Side-chain variation in a minibinder against a bacterial putative acetyltransferase

The target is a putative acetyltransferase from bacteria.

Target sequence: MEEIQYKKLDADCFNTHSLDSFVRHQAVTECWREVDHKWVLVPNPFVENWTIEQCREVAGDIVQHMNQDQTGFGAFDGERISGFATVSHDIFGESANYVELVCFQVSEEYRHRGIGRKLFTMICEEAMQLGADKLYISGHSSKESQAAYQALGCRHADEINEILAEKEPFDVQLEYIL

Starting binder sequence: MTLIQYELKIQKLKQWAQDYINTIIWLIEQLKKNSANERLRKDYEKAIKKFKKLLKKAEEEVEEFERKAEEEYGQ

All structures and binding effects described here are computed predictions that only experiment could confirm.

In the first trial, the binder mutation F51D is predicted to favour interaction with the target, and the variant becomes the working design. F51, in the binder's second helix, only grazes target E34 and V35, and the aspartate has no steady contact with the target. Little packing is given up with the aromatic ring, but the contacts do not explain the gain.

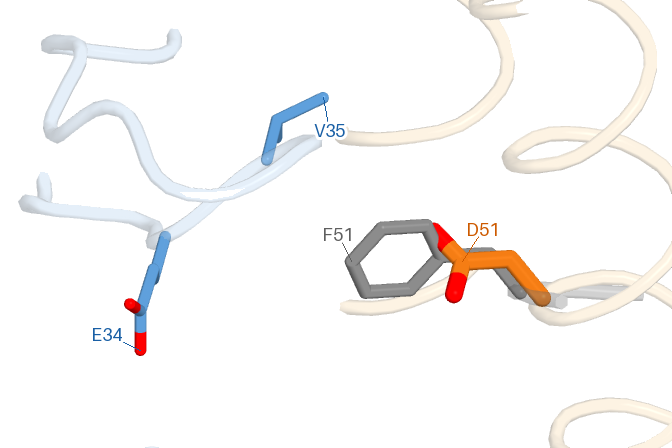
F51D beside target E34 and V35, with the old side chain in gray, the new one in orange and target residues in blue. Each close-up shows one of several predicted models, with close polar atoms joined by dashes; some don't hold up in repeat predictions, and the text doesn't count them.

If W16K is introduced into the working design, the binder is expected to become a looser partner. W16, in the first helix, lies against target K167, E168, P169 and F170, whereas lysine retains only P169. This mostly loop segment seems to need a broad ring to cover it, which a thin, flexible chain cannot supply. W16 is kept.

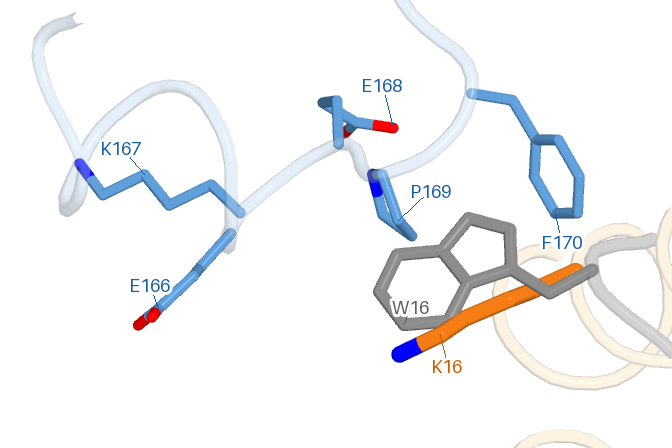
W16K and the target segment from E166 to F170.

In the presence of W26I, predicted binding is greatly diminished. The binder's W26 rests on V40, V42 and P43, a nonpolar patch on a target strand, and with isoleucine the binder can no longer be placed on the target with confidence. Isoleucine is also hydrophobic, so the size and flat shape of tryptophan are probably what matter. The mutation is dropped.

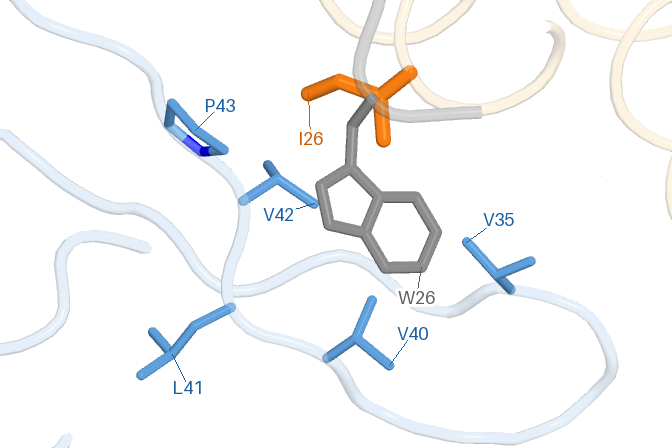
W26I with target V35, V40, L41, V42 and P43.

Against the working design, L8K likely loses on computed binding. L8, early in the first helix, packs against Q54 and E57 of a target helix. Lysine still lies against E57 and forms a salt bridge with it, but the Q54 contact disappears, as does that between binder I4 and target E53. The charge pair apparently does not repay the lost packing, and leucine stays.

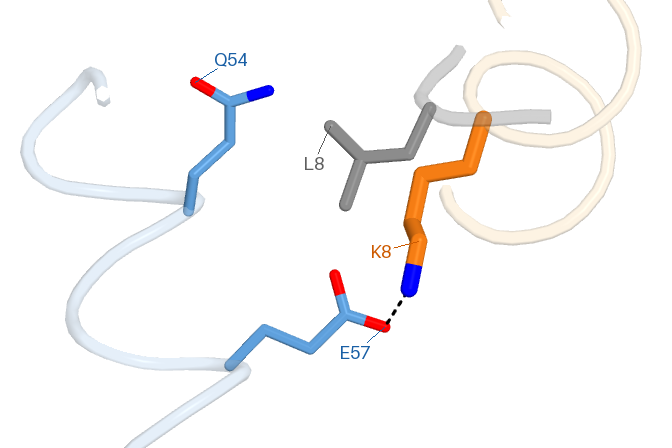
L8K opposite target Q54 and E57.

In silico, W16P should sharply lower predicted affinity for the target. Where the tryptophan covers target K167 through F170, the proline variant yields no reliable bound arrangement. Proline removes the ring and also lacks the backbone amide hydrogen that a helix uses for hydrogen bonding, so distortion of the first helix may explain why it fares worse than lysine. W16 again remains.

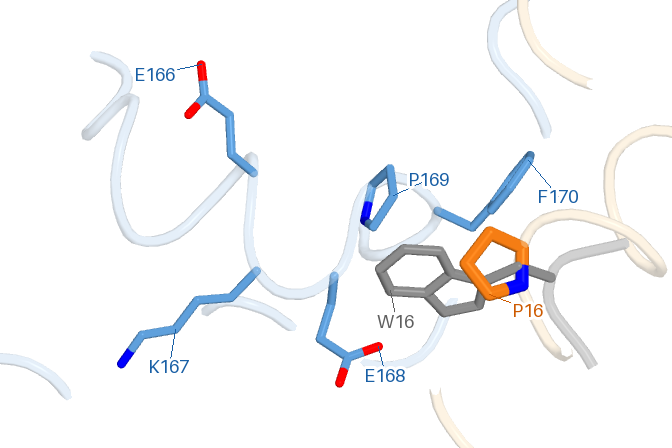
W16P with target E166, K167, E168, P169 and F170.

The prediction for D43N is affinity-neutral. D43, in the binder's second helix, sits against the target loop residue D36, bringing like charges together. Asparagine keeps the packing, removes the binder's charge and forms a hydrogen bond to D36. Although that looks favourable, relieving the repulsion seems insufficient when the replacement is still polar, and the working design is unchanged.

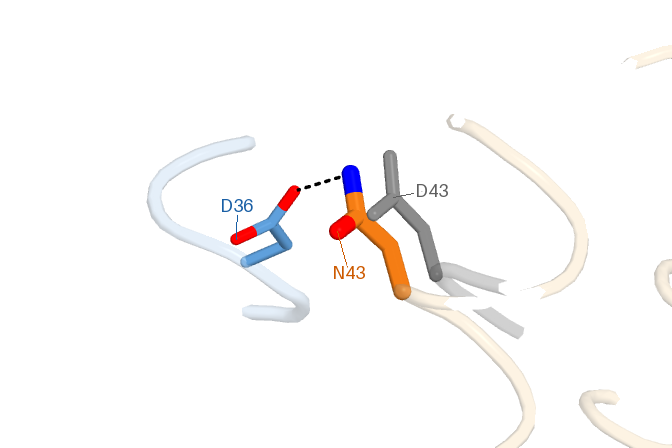
D43N next to target D36.

With Q15I, the modelled interaction is disfavoured. The binder's Q15 brushes target F46, while isoleucine makes no lasting contact. A shorter, branched side chain may be unable to reach the aromatic ring, though so faint an original contact explains the loss only in part. Glutamine is retained.

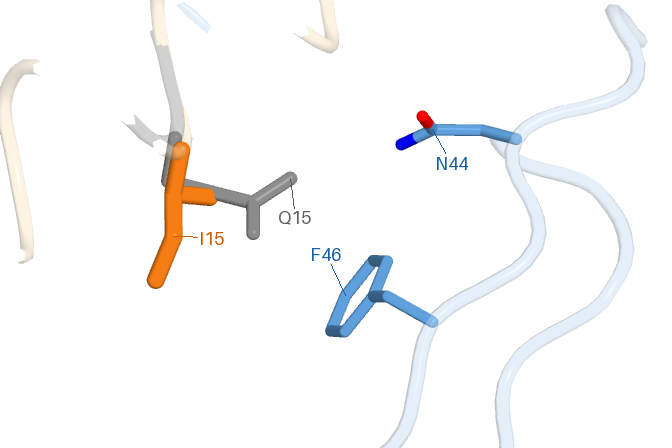
Q15I near target N44 and F46.

If Y20R is engineered into the binder, the target is predicted to find it a looser partner. Y20, in the first helix, leans on the target loop residue F170, and arginine does the same. Since the contact survives, the difference may lie in its quality, with a rigid ring suiting F170 better than a flexible, charged chain. The mutation is set aside.

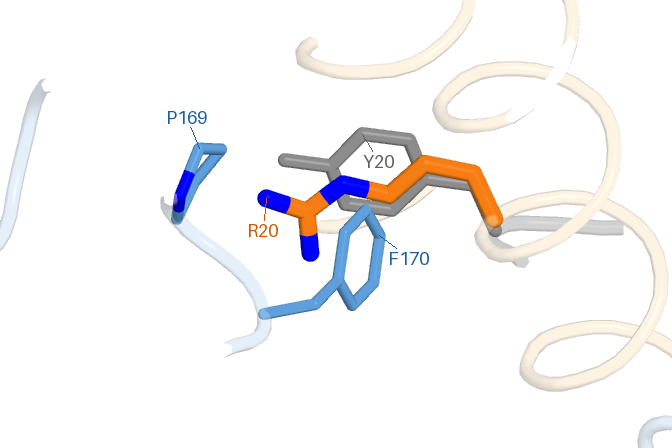
Y20R beside target P169 and F170.

In the presence of Y20F, binding appears diminished in the model. Phenylalanine meets target F170 as tyrosine does, so an aromatic ring alone is not enough. The comparison points to a role for the hydroxyl group, although no contact reveals what that role is. The binder keeps Y20.

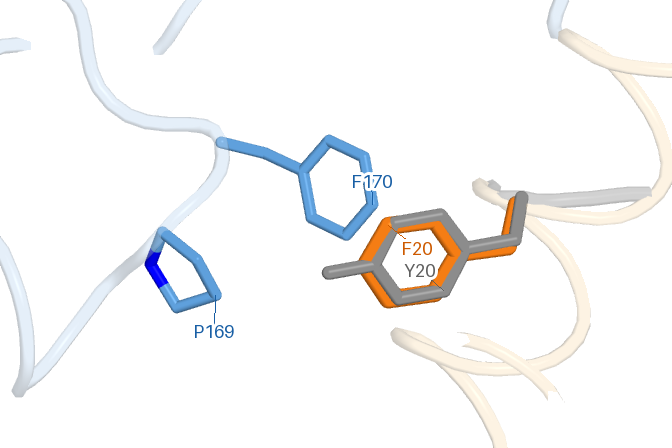
Y20F beside target P169 and F170.

Against the working design, D43I likely wins on predicted binding, and it is carried forward with F51D. Isoleucine keeps the packing against target D36 without placing a negative charge beside it. Asparagine also removes that charge but brings no gain, which suggests that the benefit depends on a nonpolar side chain, perhaps because it sheds water more easily or sits better in the helix.

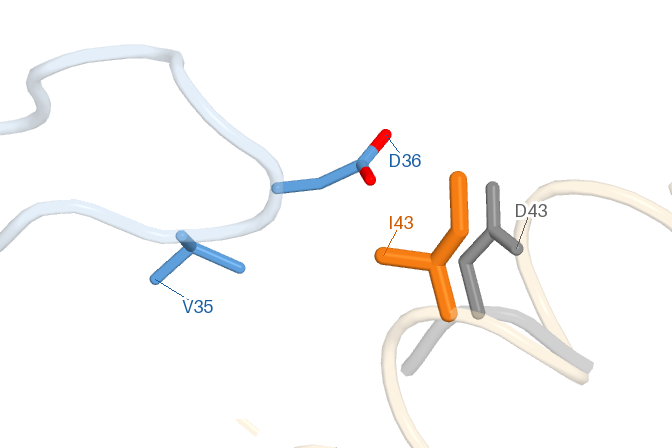
D43I with target V35 and D36.

By computation, T23L should raise affinity for the target. T23, in the first helix, forms a hydrogen bond to R33 on a target strand, and leucine exchanges that bond for packing against the same residue. Arginine has a hydrocarbon stem beneath its charged tip, and covering part of it may be worth more than the polar contact. Leucine also generally suits a helix better than threonine. T23L joins the working design.

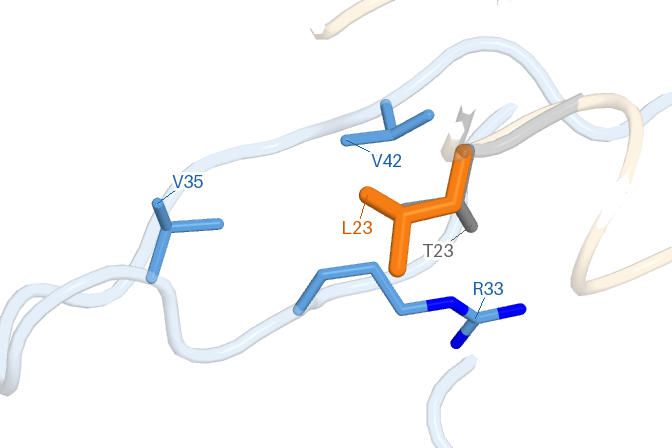
T23L among target R33, V35 and V42.

D19L is predicted to be strongly affinity-reducing. The binder's D19 makes a salt bridge with target R33, a hydrogen bond to N44 and a packing contact with F170. Leucine keeps F170 and adds target F46, but gives up the polar interactions. Elsewhere, binder L23 reaches target F170 and binder D51 pairs with R33, while binder L27 leaves target V35. The new contacts apparently cannot replace the polar anchor, and D19 is kept.

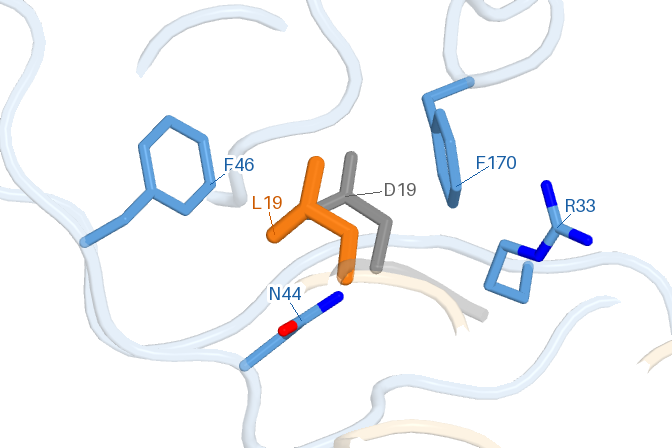
D19L with target R33, N44, F46 and F170.

Under the L8F variant, interaction with the target is expected to be essentially unaffected. Phenylalanine preserves the contacts of leucine with target Q54 and E57 and extends to V58, while binder Q11 gains a hydrogen bond to Q54. The site seems to accept a larger nonpolar group without rewarding it, so the working design keeps L8.

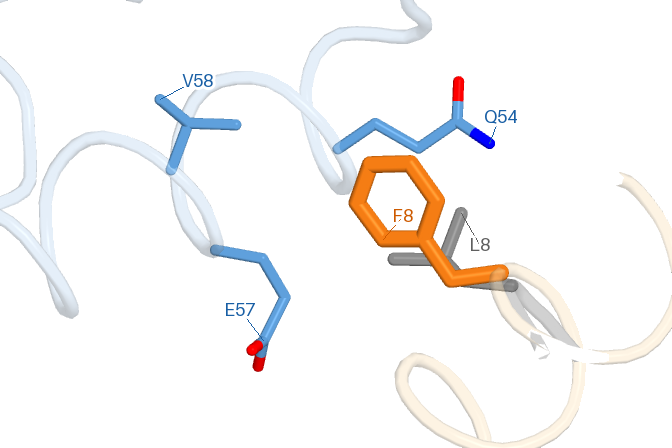
L8F opposite target Q54, E57 and V58.

If L27W is built in, the binder is predicted to be a far looser partner. Both leucine and tryptophan contact target V35 from the first helix, but in the variant binder W26 also meets V35, and binder D19 loses its salt bridge with target R33. The bulky ring may shift the helix enough to break that pair two turns away. The mutation is not adopted.

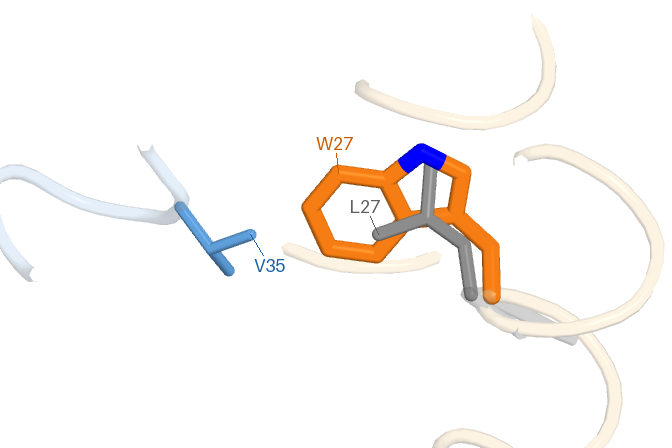
L27W next to target V35.

In the presence of A47G, modelled binding appears unaffected. A47, in the second helix, is only marginally in contact with target V35. Glycine has no steady contact, and binder W26 now reaches V35. The alanine methyl group seems to contribute little to the interface, but removing it offers no advantage, and A47 stays.

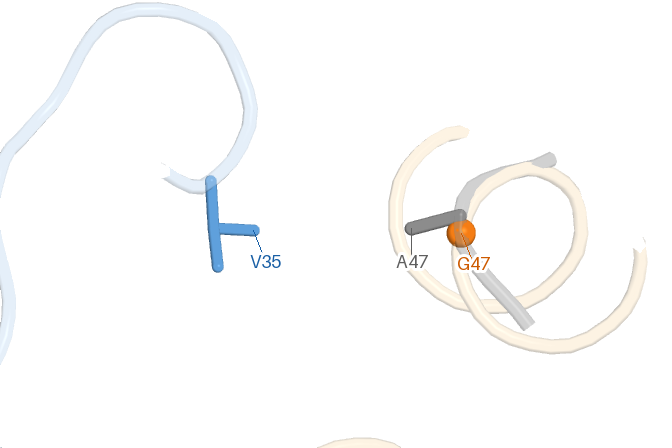
A47G near target V35.

Against the working design, Q11N likely ties on predicted binding. The binder's Q11 only skims target Q54, and the shorter asparagine has no persistent partner on the target. This is consistent with a peripheral position on which little depends, and the mutation is not carried forward.

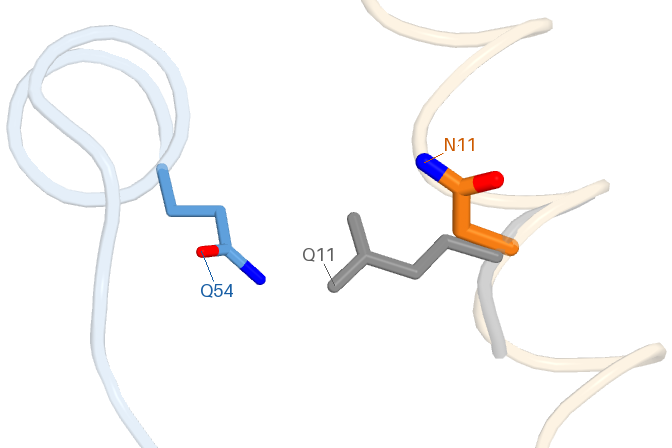
Q11N near target Q54.

In silico, L23E is expected to lower affinity for the target. Like leucine, glutamate lies against target R33, and it adds a salt bridge. The cost of partly burying a charge, close to the binder's already negative D19, may outweigh that attraction. Together with the threonine comparison, this suggests a preference for a nonpolar side chain, and L23 is retained.

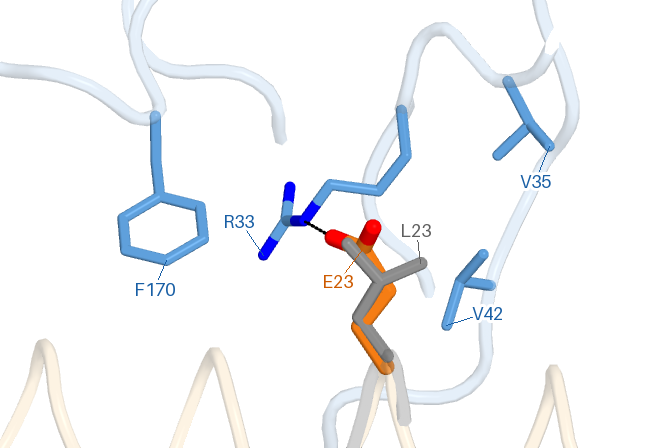
L23E among target R33, V35, V42 and F170.

I43V is computed to be affinity-neutral. Valine rests against target D36 as isoleucine does, and binder R39 gains a salt bridge with D36. Either branched, nonpolar residue appears to serve here, and with no clear gain the working design keeps I43.

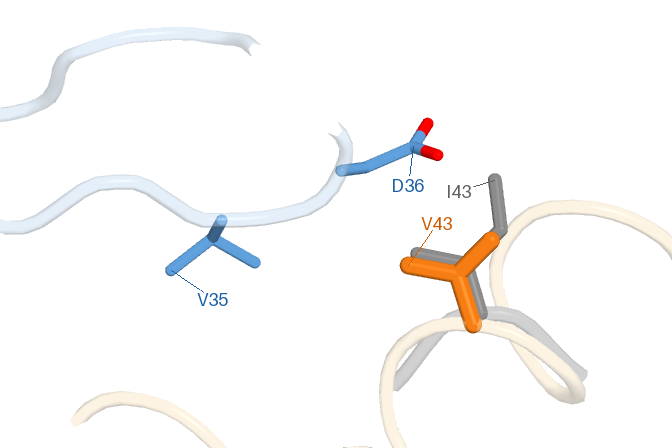
I43V with target V35 and D36.

The best design of the series is therefore T23L/D43I/F51D. It ranks far above the starting design in predicted binding, and its interface is modelled with confidence.

Final binder sequence: MTLIQYELKIQKLKQWAQDYINLIIWLIEQLKKNSANERLRKIYEKAIKKDKKLLKKAEEEVEEFERKAEEEYGQ

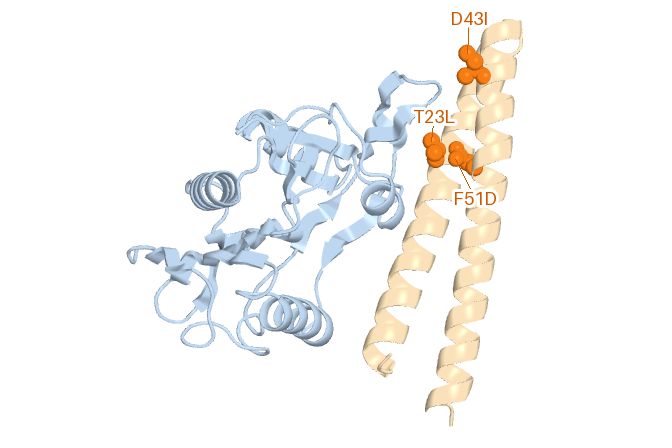
The final complex, with the target in pale blue, the binder in pale orange and the side chains of T23L/D43I/F51D as orange spheres.

The predictions favour a binder whose first helix carries most of the interface. Tryptophan is preferred at binder position 16, over target K167 to F170, and at position 26, over target V40 and V42. Between them, binder position 19 calls for an aspartate that engages target R33 and N44, and position 20 for a tyrosine against target F170. Leucine suits binder positions 23 and 27, facing target R33 and V35 respectively. Binder position 8 accepts leucine or phenylalanine against target Q54 and E57, and position 15 does better with glutamine than isoleucine beside target F46. On the binder's second helix, the predictions favour isoleucine or valine at position 43, next to target D36, and aspartate over phenylalanine at position 51, for reasons the contacts leave open.

They disfavour replacing either interface tryptophan, placing proline within the first helix, removing the aspartate at binder position 19 or crowding position 27 with a large ring. They also argue against trading nonpolar packing for a charge pair at binder positions 8 and 23, where a new salt bridge forms and predicted binding nevertheless weakens.